Designing a minibinder for a Flavobacterium chalcone isomerase domain-containing protein

Target sequence: MRLFIISSFILFFSSISAQENKIDYISFKYDISNIVFSDVEIFIVKSFQQSNYYDVTVKYYKFKDQVEKKLKLSPDEFNKILVQFKNIKNDDLFESFESGLDGATTSIEVGTLFYNSINYSIWGLHKEQTNKGSKEFLKTIQMILKIADIKISDFN

Starting binder: SEARREQNEAIERNAGSALRLLRRASPDVTARRRGRTVIFRGPARDPAAELVLITRYNDAGNVVSVSREQRPRERRQ

A model of the two together, with the target as the first chain:
Amino acid sequence: MRLFIISSFILFFSSISAQENKIDYISFKYDISNIVFSDVEIFIVKSFQQSNYYDVTVKYYKFKDQVEKKLKLSPDEFNKILVQFKNIKNDDLFESFESGLDGATTSIEVGTLFYNSINYSIWGLHKEQTNKGSKEFLKTIQMILKIADIKISDFN
Amino acid sequence: SEARREQNEAIERNAGSALRLLRRASPDVTARRRGRTVIFRGPARDPAAELVLITRYNDAGNVVSVSREQRPRERRQ
């Protein structure tokens, strides 16, 4: 009887100690196939230097030159993006695909530094698309672009 | 041994991925491994201090703990 109780506690503590890490980063990428200098990258990660902030790195092109700018994001703003990202539903997302649009790939990845990530990647998405699945993904894109102060005609 | 090699590869892969992510925003971050512990170091706002992220791995090479500290900056290179 005592040995059984001890085994239960040991298993319980082992389970607690293996708790997952919380989300550390959001990565946005936009790339038009066959068009050089079209890439836009926005990377948001928990700041190594400031524990209460997130570092934002924006890479894009002016003409042929890659430009990088950096800014800070509050935890509240970061969490708002994550809440909106969680509104995206897998099945509804595939309904947004249409042929005949500009051939751009847009992806959003969220994850932890060490293990887990979720990545959504959509071809041909633009603001004139209003179905249920693309709506939430588009809103997430628009939040990220607004924070980065970036204009991409497909979305804003 | 093969088990030790697999453990080393898992730790190196995980820590390398984390270092690359950290460096995308903070390029001065470095990593040093001691067995199943990897220590990431980077500059703090206080120039007399540094930030340290201490990551511990189990026998399978999976992360089991992460802690963050601010320490006085070491004077060694």
């Amino acid at each position: 009887m005592r040995l059984f109780i001890i085994s239960s506690f040991i298993l319980f503590f082992s389970s607690i100690s293996a708790q997952e890490n919380k989300i550390d980063y959001i990565s946005f990428k936009y790339d038009i196939s066959n068009i050089v200098f079209s890439d836009v990258e926005i990377f948001i990660v928990k700041s190594f230097q400031q524990s209460n902030y997130y570092d934002v790195t924006v890479k894009y092109y002016k003409f042929k030159d890659q430009v990088e700018k950096k800014l800070k994001l509050s935890p509240d703003e970061f969490n708002k993006i994550l809440v909106q990202f969680k509104n995206i539903k897998n099945d509804d997302l595939f309904e947004s695909f249409e042929s005949g649009l500009d051939g751009a790939t847009t992806s959003i990845e969220v994850g932890t530094l060490f293990y887990n990530s979720i990545n959504y990647s959509i071809w041909g998405l633009h603001k004139e698309q209003t179905n249920k699945g693309s709506k939430e993904f588009l809103k997430t894109i628009q939040m990220i672009l607004k924070i980065a102060d970036i204009k991409i005609s497909d979305f804003n | 041994s093969e088990a030790r090699r697999e453990q080393n590869e898992a730790i190196e892969r995980n820590a390398g991925s984390a270092l690359r992510l950290l460096r995308r925003a903070s390029p001065d971050v470095t990593a040093r491994r001691r067995g199943r512990t990897v220590i990431f170091r980077g500059p703090a706002r206080d120039p007399a201090a540094e930030l340290v992220l201490i990551t511990r791995y189990n026998d399978a090479g999976n992360v089991v703990s992460v802690s963050r500290e601010q320490r006085p900056r070491e004077r060694r290179q």

All structures and binding effects here are model predictions, and experiments might show something different.

Round 1. Binder A18, in the first helix, rests against target L113 and F114. What happens with A18G? Result: The change is predicted to be neutral and is not kept. Glycine only grazes those residues, so the alanine methyl seems to contribute little.

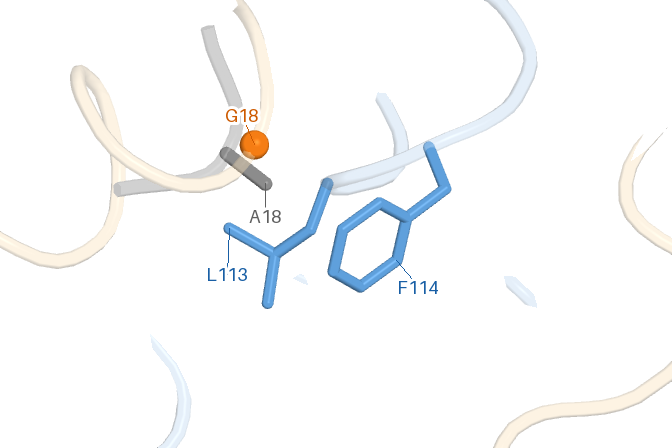
A18G beside target L113 and F114, with the old side chain gray, the new one orange and target residues blue. The close-ups each come from a single predicted structure, whose polar contacts are dashed; some don't hold up in repeat predictions, and the text doesn't count them.

Round 2. Binder F40, in the second strand, lies against target F48 and F114, while G61, in a loop, brushes target Y115. How does F40V/G61Y fare? Result: The pair is expected to reduce affinity. The model cannot place this variant reliably. Lost aromatic packing or an ill-fitting tyrosine could be responsible.

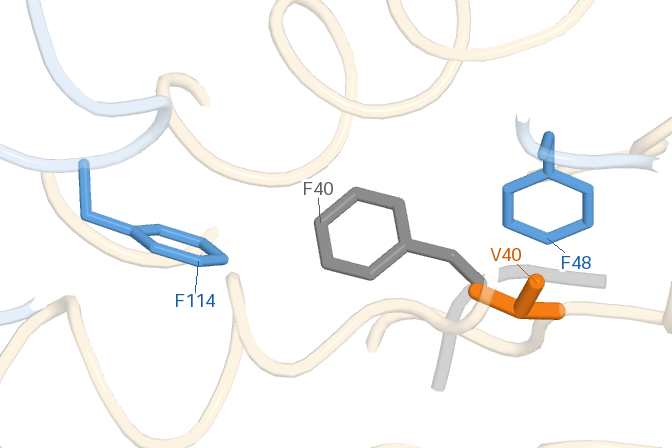
F40V overlaid on the earlier pose, with target F48 and F114.

Round 3. Back at binder A18, against target L113 and F114, what does A18I do? Result: It is predicted to be deleterious, with no dependable binding arrangement. Since glycine is tolerated, the likely problem is too little room for a branched side chain.

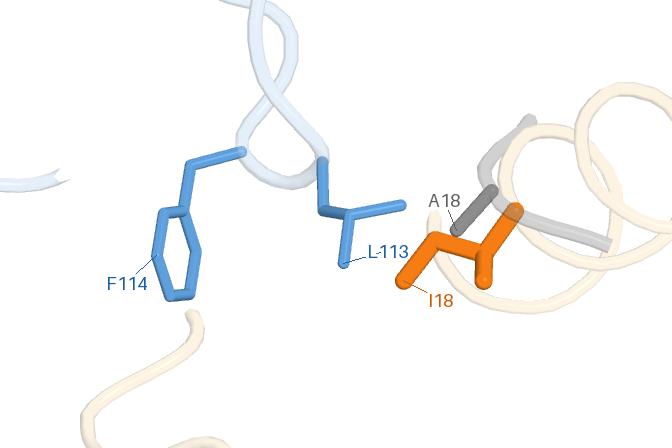
A18I with target L113 and F114.

Round 4. Binder S17, on the same helix, makes no lasting contact with the target. What follows from S17R? Result: The modelled interface improves, making this the best design so far. Arginine hydrogen-bonds to target Y25 and the backbone of target T112 and L113, and binder L53 gains contact with target F114. Arginine's length and hydrogen-bond donors probably let it reach loop carbonyls that serine cannot.

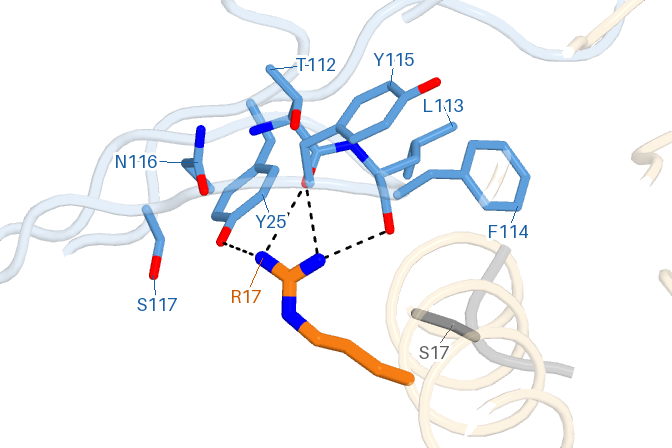
S17R with target Y25 and the stretch from T112 to S117.

Round 5. Binder L21 nestles against target Y25, F43 and L113, and A25, further along the helix, skims target F43, V45, D55, T57 and K70. What about L21E/A25P? Result: The calculation strongly disfavors the pair and finds no convincing pose. Glutamate would put a charge in a hydrophobic patch and proline could distort the helix, so either may be at fault.

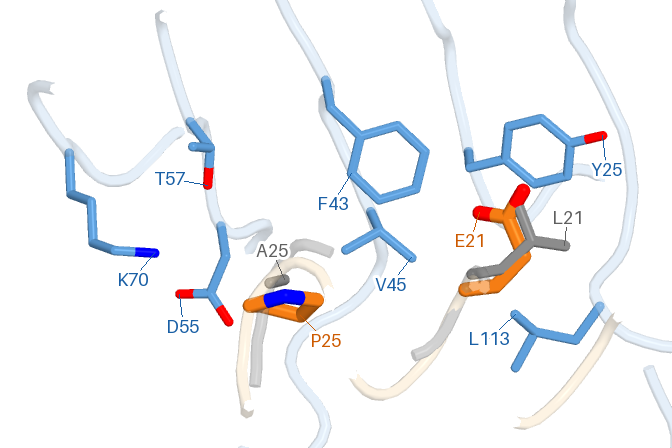
L21E/A25P overlaid on the earlier pose, with target Y25, F43, V45, D55, T57, K70 and L113.

Round 6. What if L21G alone alters the binder's contact with target Y25, F43 and L113? Result: It is expected to reduce affinity sharply, and the pose is again uncertain. No charge is introduced, which suggests that leucine's nonpolar bulk matters, though glycine may also weaken the helix.

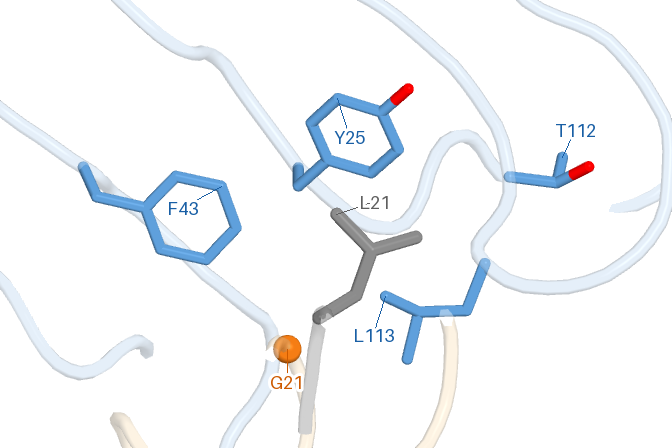
L21G with target Y25, F43, T112 and L113.

Round 7. Binder S67, in the fourth strand, has no consistent target contact. Does S67E make a difference? Result: It is predicted to be harmless but no advance, and is set aside. The pose shifts, yet glutamate finds no steady partner either.

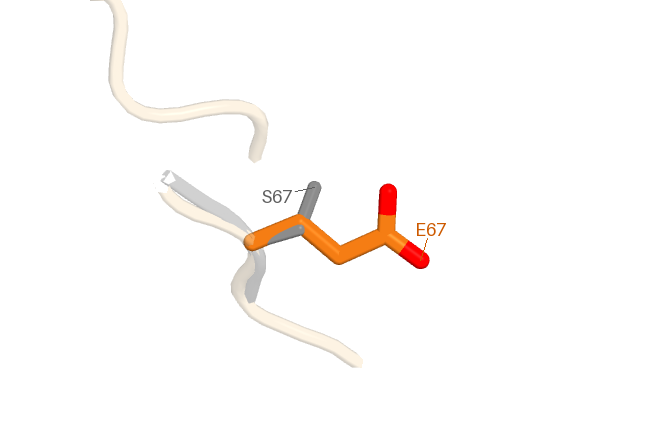
S67E with the old binder overlaid on the new pose and no target residue close enough to draw.

Round 8. Binder N14, in the first helix, hydrogen-bonds to the backbone of target F114, and binder A18 leans on that same residue. How does N14R/A18Q turn out? Result: The modelled interface deteriorates badly, leaving no trustworthy pose. Crowding at position 18 would fit round 3, but the arginine could also be responsible.

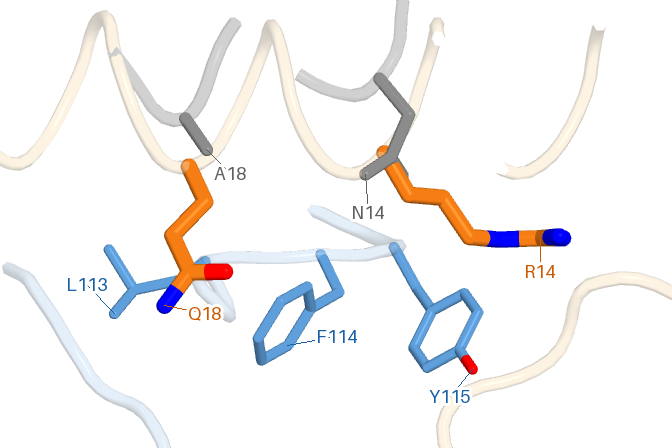
N14R/A18Q with target L113, F114 and Y115.

Round 9. Binder N14 bonds to the target F114 backbone, while R45, in a binder loop, lies against target Q50. What comes of N14T/R45V? Result: The pair is expected to enhance affinity, and both changes enter the best design so far. T14 trades the hydrogen bond for packing on target F114 and Y115, and binder V45 still meets target Q50.

Binder R17 adds a bond to the target N116 backbone, and binder A18 and F40 gain contact with target L113 and F48 respectively, although binder L53 leaves target F114. Threonine's methyl may suit the aromatic rings, but neither change is tested alone.

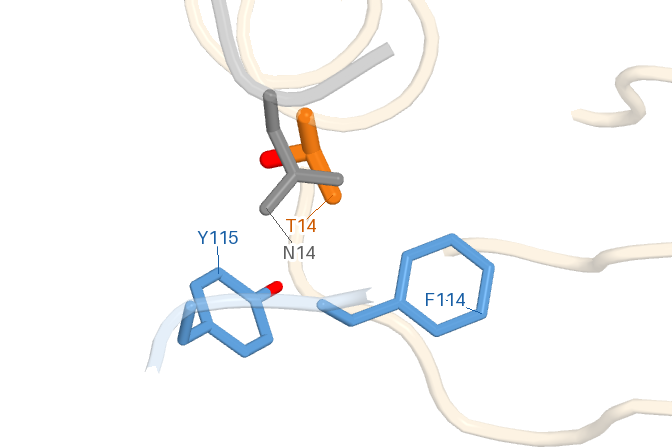
N14T with target F114 and Y115.

Round 10. Binder F40 now rests on target F48. What does F40V do by itself? Result: It is predicted to be neutral and is not adopted. Valine keeps the contact, so a ring seems unnecessary. This casts suspicion on G61Y in round 2, although F40 also touches target F114 in that earlier design.

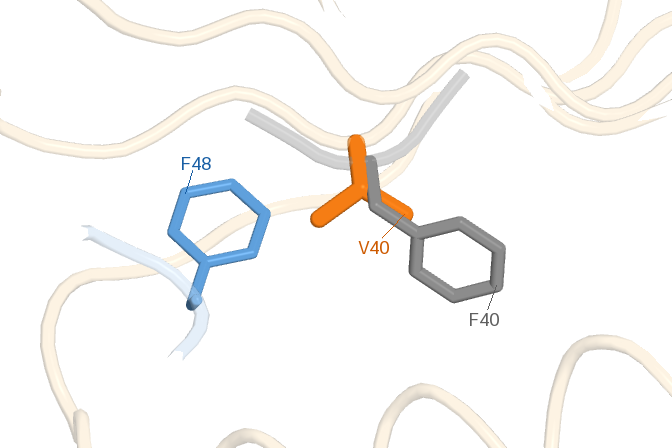
F40V with target F48.

Round 11. Binder R17 hydrogen-bonds to target Y25 and the backbone of target T112, L113 and N116. How is R17L received? Result: It is predicted to be highly deleterious. Leucine cannot form those bonds and makes no stable contact instead. Together with round 4, this points to polar reach as the requirement here.

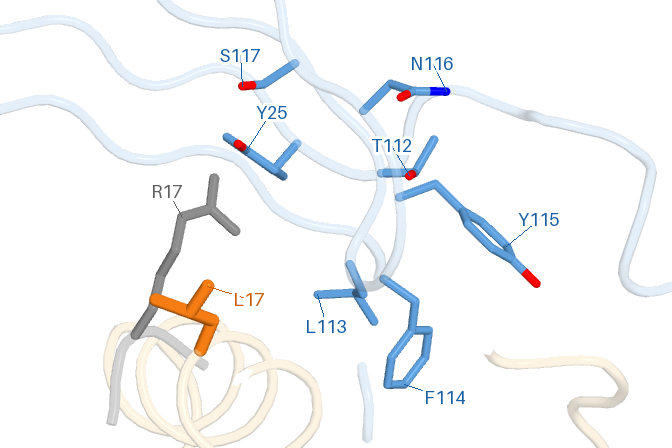
R17L with target Y25 and the stretch from T112 to S117.

Round 12. Binder R41, in the second strand, only grazes target F48. What is the effect of R41I? Result: The calculation neither favors nor disfavors it, so arginine stays. Isoleucine is just as marginal a contact, suggesting that this position lies at the interface's edge.

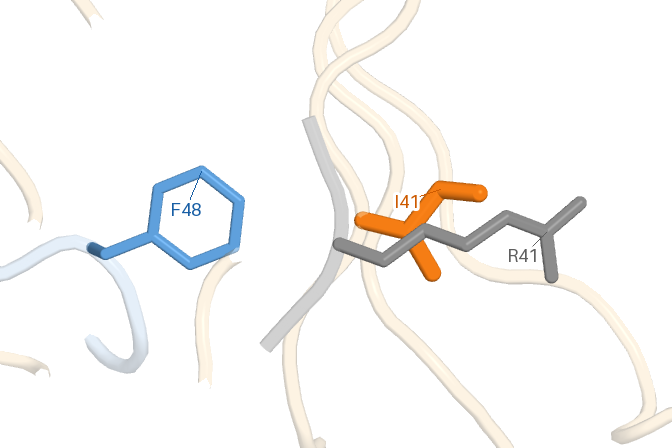
R41I with target F48.

Round 13. The backbone of binder A25 hydrogen-bonds to target K70, and binder G42, in the second strand, brushes target F48. What does A25H/G42V bring? Result: The pair is predicted to be harmful. Histidine keeps the backbone bond, packs against target V45, D55 and K70, and hydrogen-bonds to target D55 and T57. V42 meets target F48, and binder V45 and R68 engage target Q49.

However, binder R17 loses its bond to target N116, and binder V29 and F40 come off target F48. The added bulk may displace more useful contacts, though neither change can be singled out.

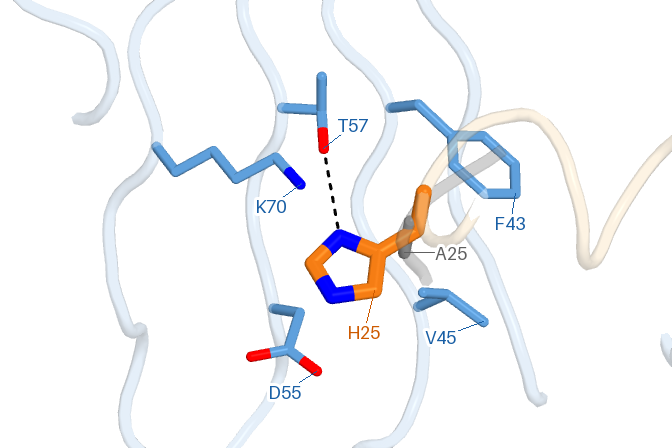
A25H with target F43, V45, D55, T57 and K70.

Round 14. Binder R68, in the fourth strand, lies against target F48 and hydrogen-bonds to its backbone. Where does R68I lead? Result: It is disfavored by the calculation. The binder adopts a different pose, with I68 against target I10, F94 and Y120 and backbone bonds to target N119 and S121. Arginine's hydrogen bonding may help hold the original placement.

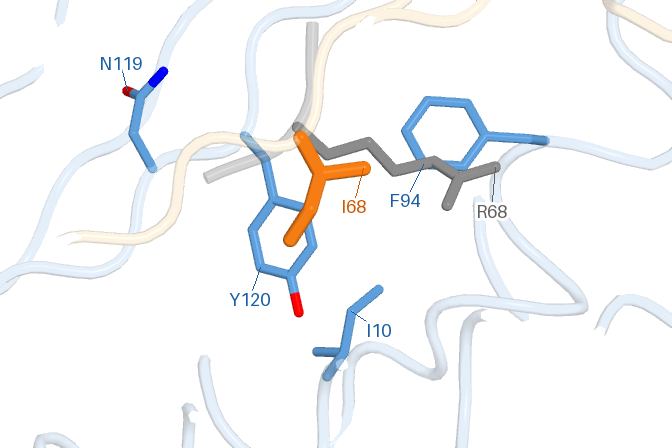
R68I with the old binder overlaid on the new pose, showing target I10, F94, N119 and Y120.

Round 15. Binder L51, in the third strand, contacts target F48 and Q49. What happens with its isomer, L51I? Result: The change is predicted to be beneficial and joins the best design so far. Isoleucine keeps both contacts, while target Q49 gains packing from binder V45 and hydrogen bonds with binder A44 and R68. Branching near the backbone suits strands and may seat this region better against the target loop.

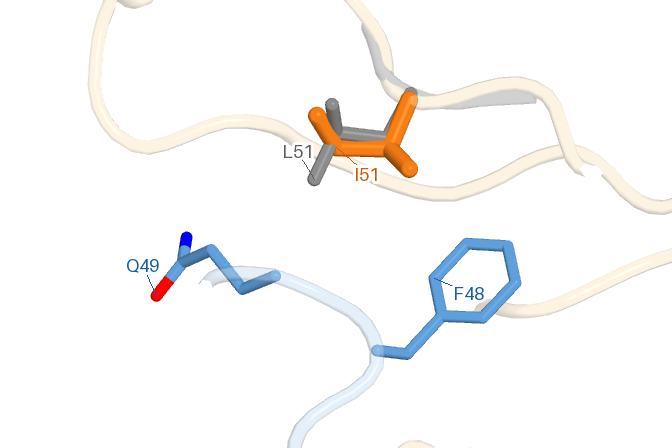
L51I with target F48 and Q49.

Round 16. Binder A18 touches target L113 and F114, and binder L21 sits against target Y25, F43 and L113. How does A18G/L21D compare? Result: The modelled interface deteriorates greatly. Both new residues make only glancing contact. Binder R17 loses its bonds to target Y25 and T112, and binder T14 leaves target Y115, despite new contacts elsewhere with target F114 and Y115. Given rounds 1 and 6, replacing leucine with a short, charged side chain is the likelier cause.

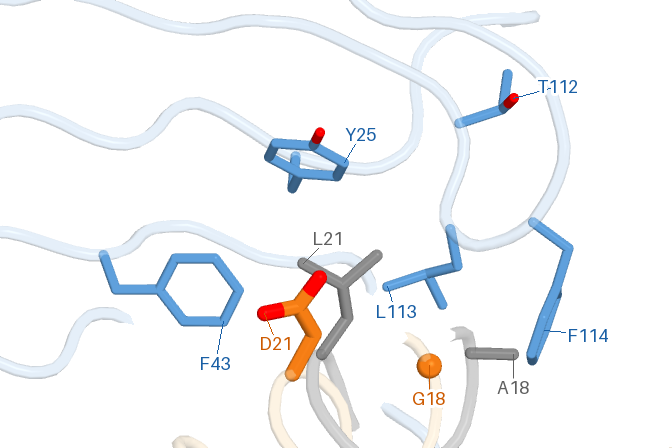
A18G/L21D with target Y25, F43, T112, L113 and F114.

Round 17. Binder R24, in the first helix, hydrogen-bonds to target S27 and lies along target F43. What does R24M do? Result: It is expected to reduce affinity. Methionine preserves the packing, and binder F40 gains contact with target F114, but the bond to target S27 disappears. Arginine's polar tip probably accounts for the difference.

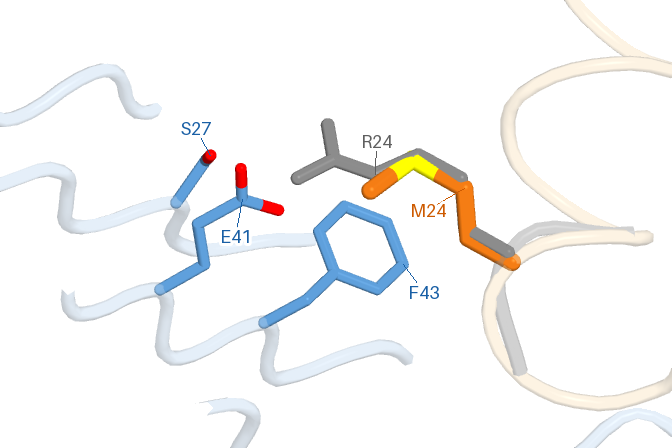
R24M with target S27, E41 and F43.

The best design overall comes from round 15 and carries N14T/S17R/R45V/L51I. The calculation strongly favors it over the starting binder and is confident of its interface.

Final binder: SEARREQNEAIERTAGRALRLLRRASPDVTARRRGRTVIFRGPAVDPAAEIVLITRYNDAGNVVSVSREQRPRERRQ

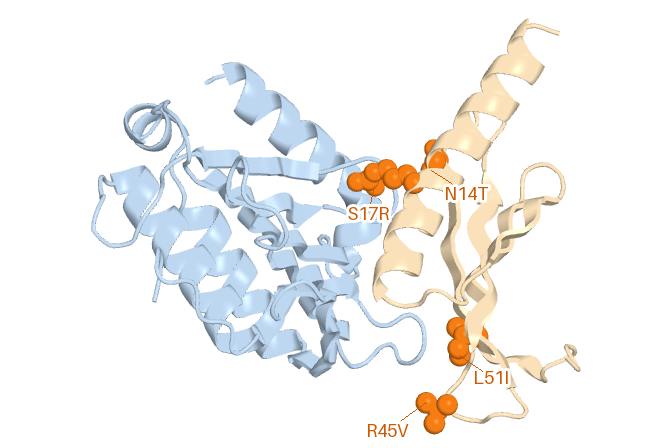
The final complex, with the target pale blue, the binder pale orange and side chains that differ from the start as orange spheres.

What does this target want from a binder? Along the first helix, the predictions favor arginine at 17 to bond with target Y25 and the T112–N116 loop backbone, and a hydrophobic leucine at 21 against target Y25, F43 and L113. They also favor a small residue at 18, and arginine at 24 to span target F43 and S27.

At the target's F48–Q50 loop, they favor isoleucine at binder position 51 and arginine at 68, while 40 accepts phenylalanine or valine. Threonine at 14, against target F114 and Y115, and valine at 45 are supported only as a pair. Positions 41 and 67 tolerate the changes tried.

The predictions argue against bulk at 18, glycine or acidic residues at 21, and nonpolar replacements for the arginines at 17, 24 and 68. They also discourage enlarging 25 and 42 together, even though doing so creates new contacts.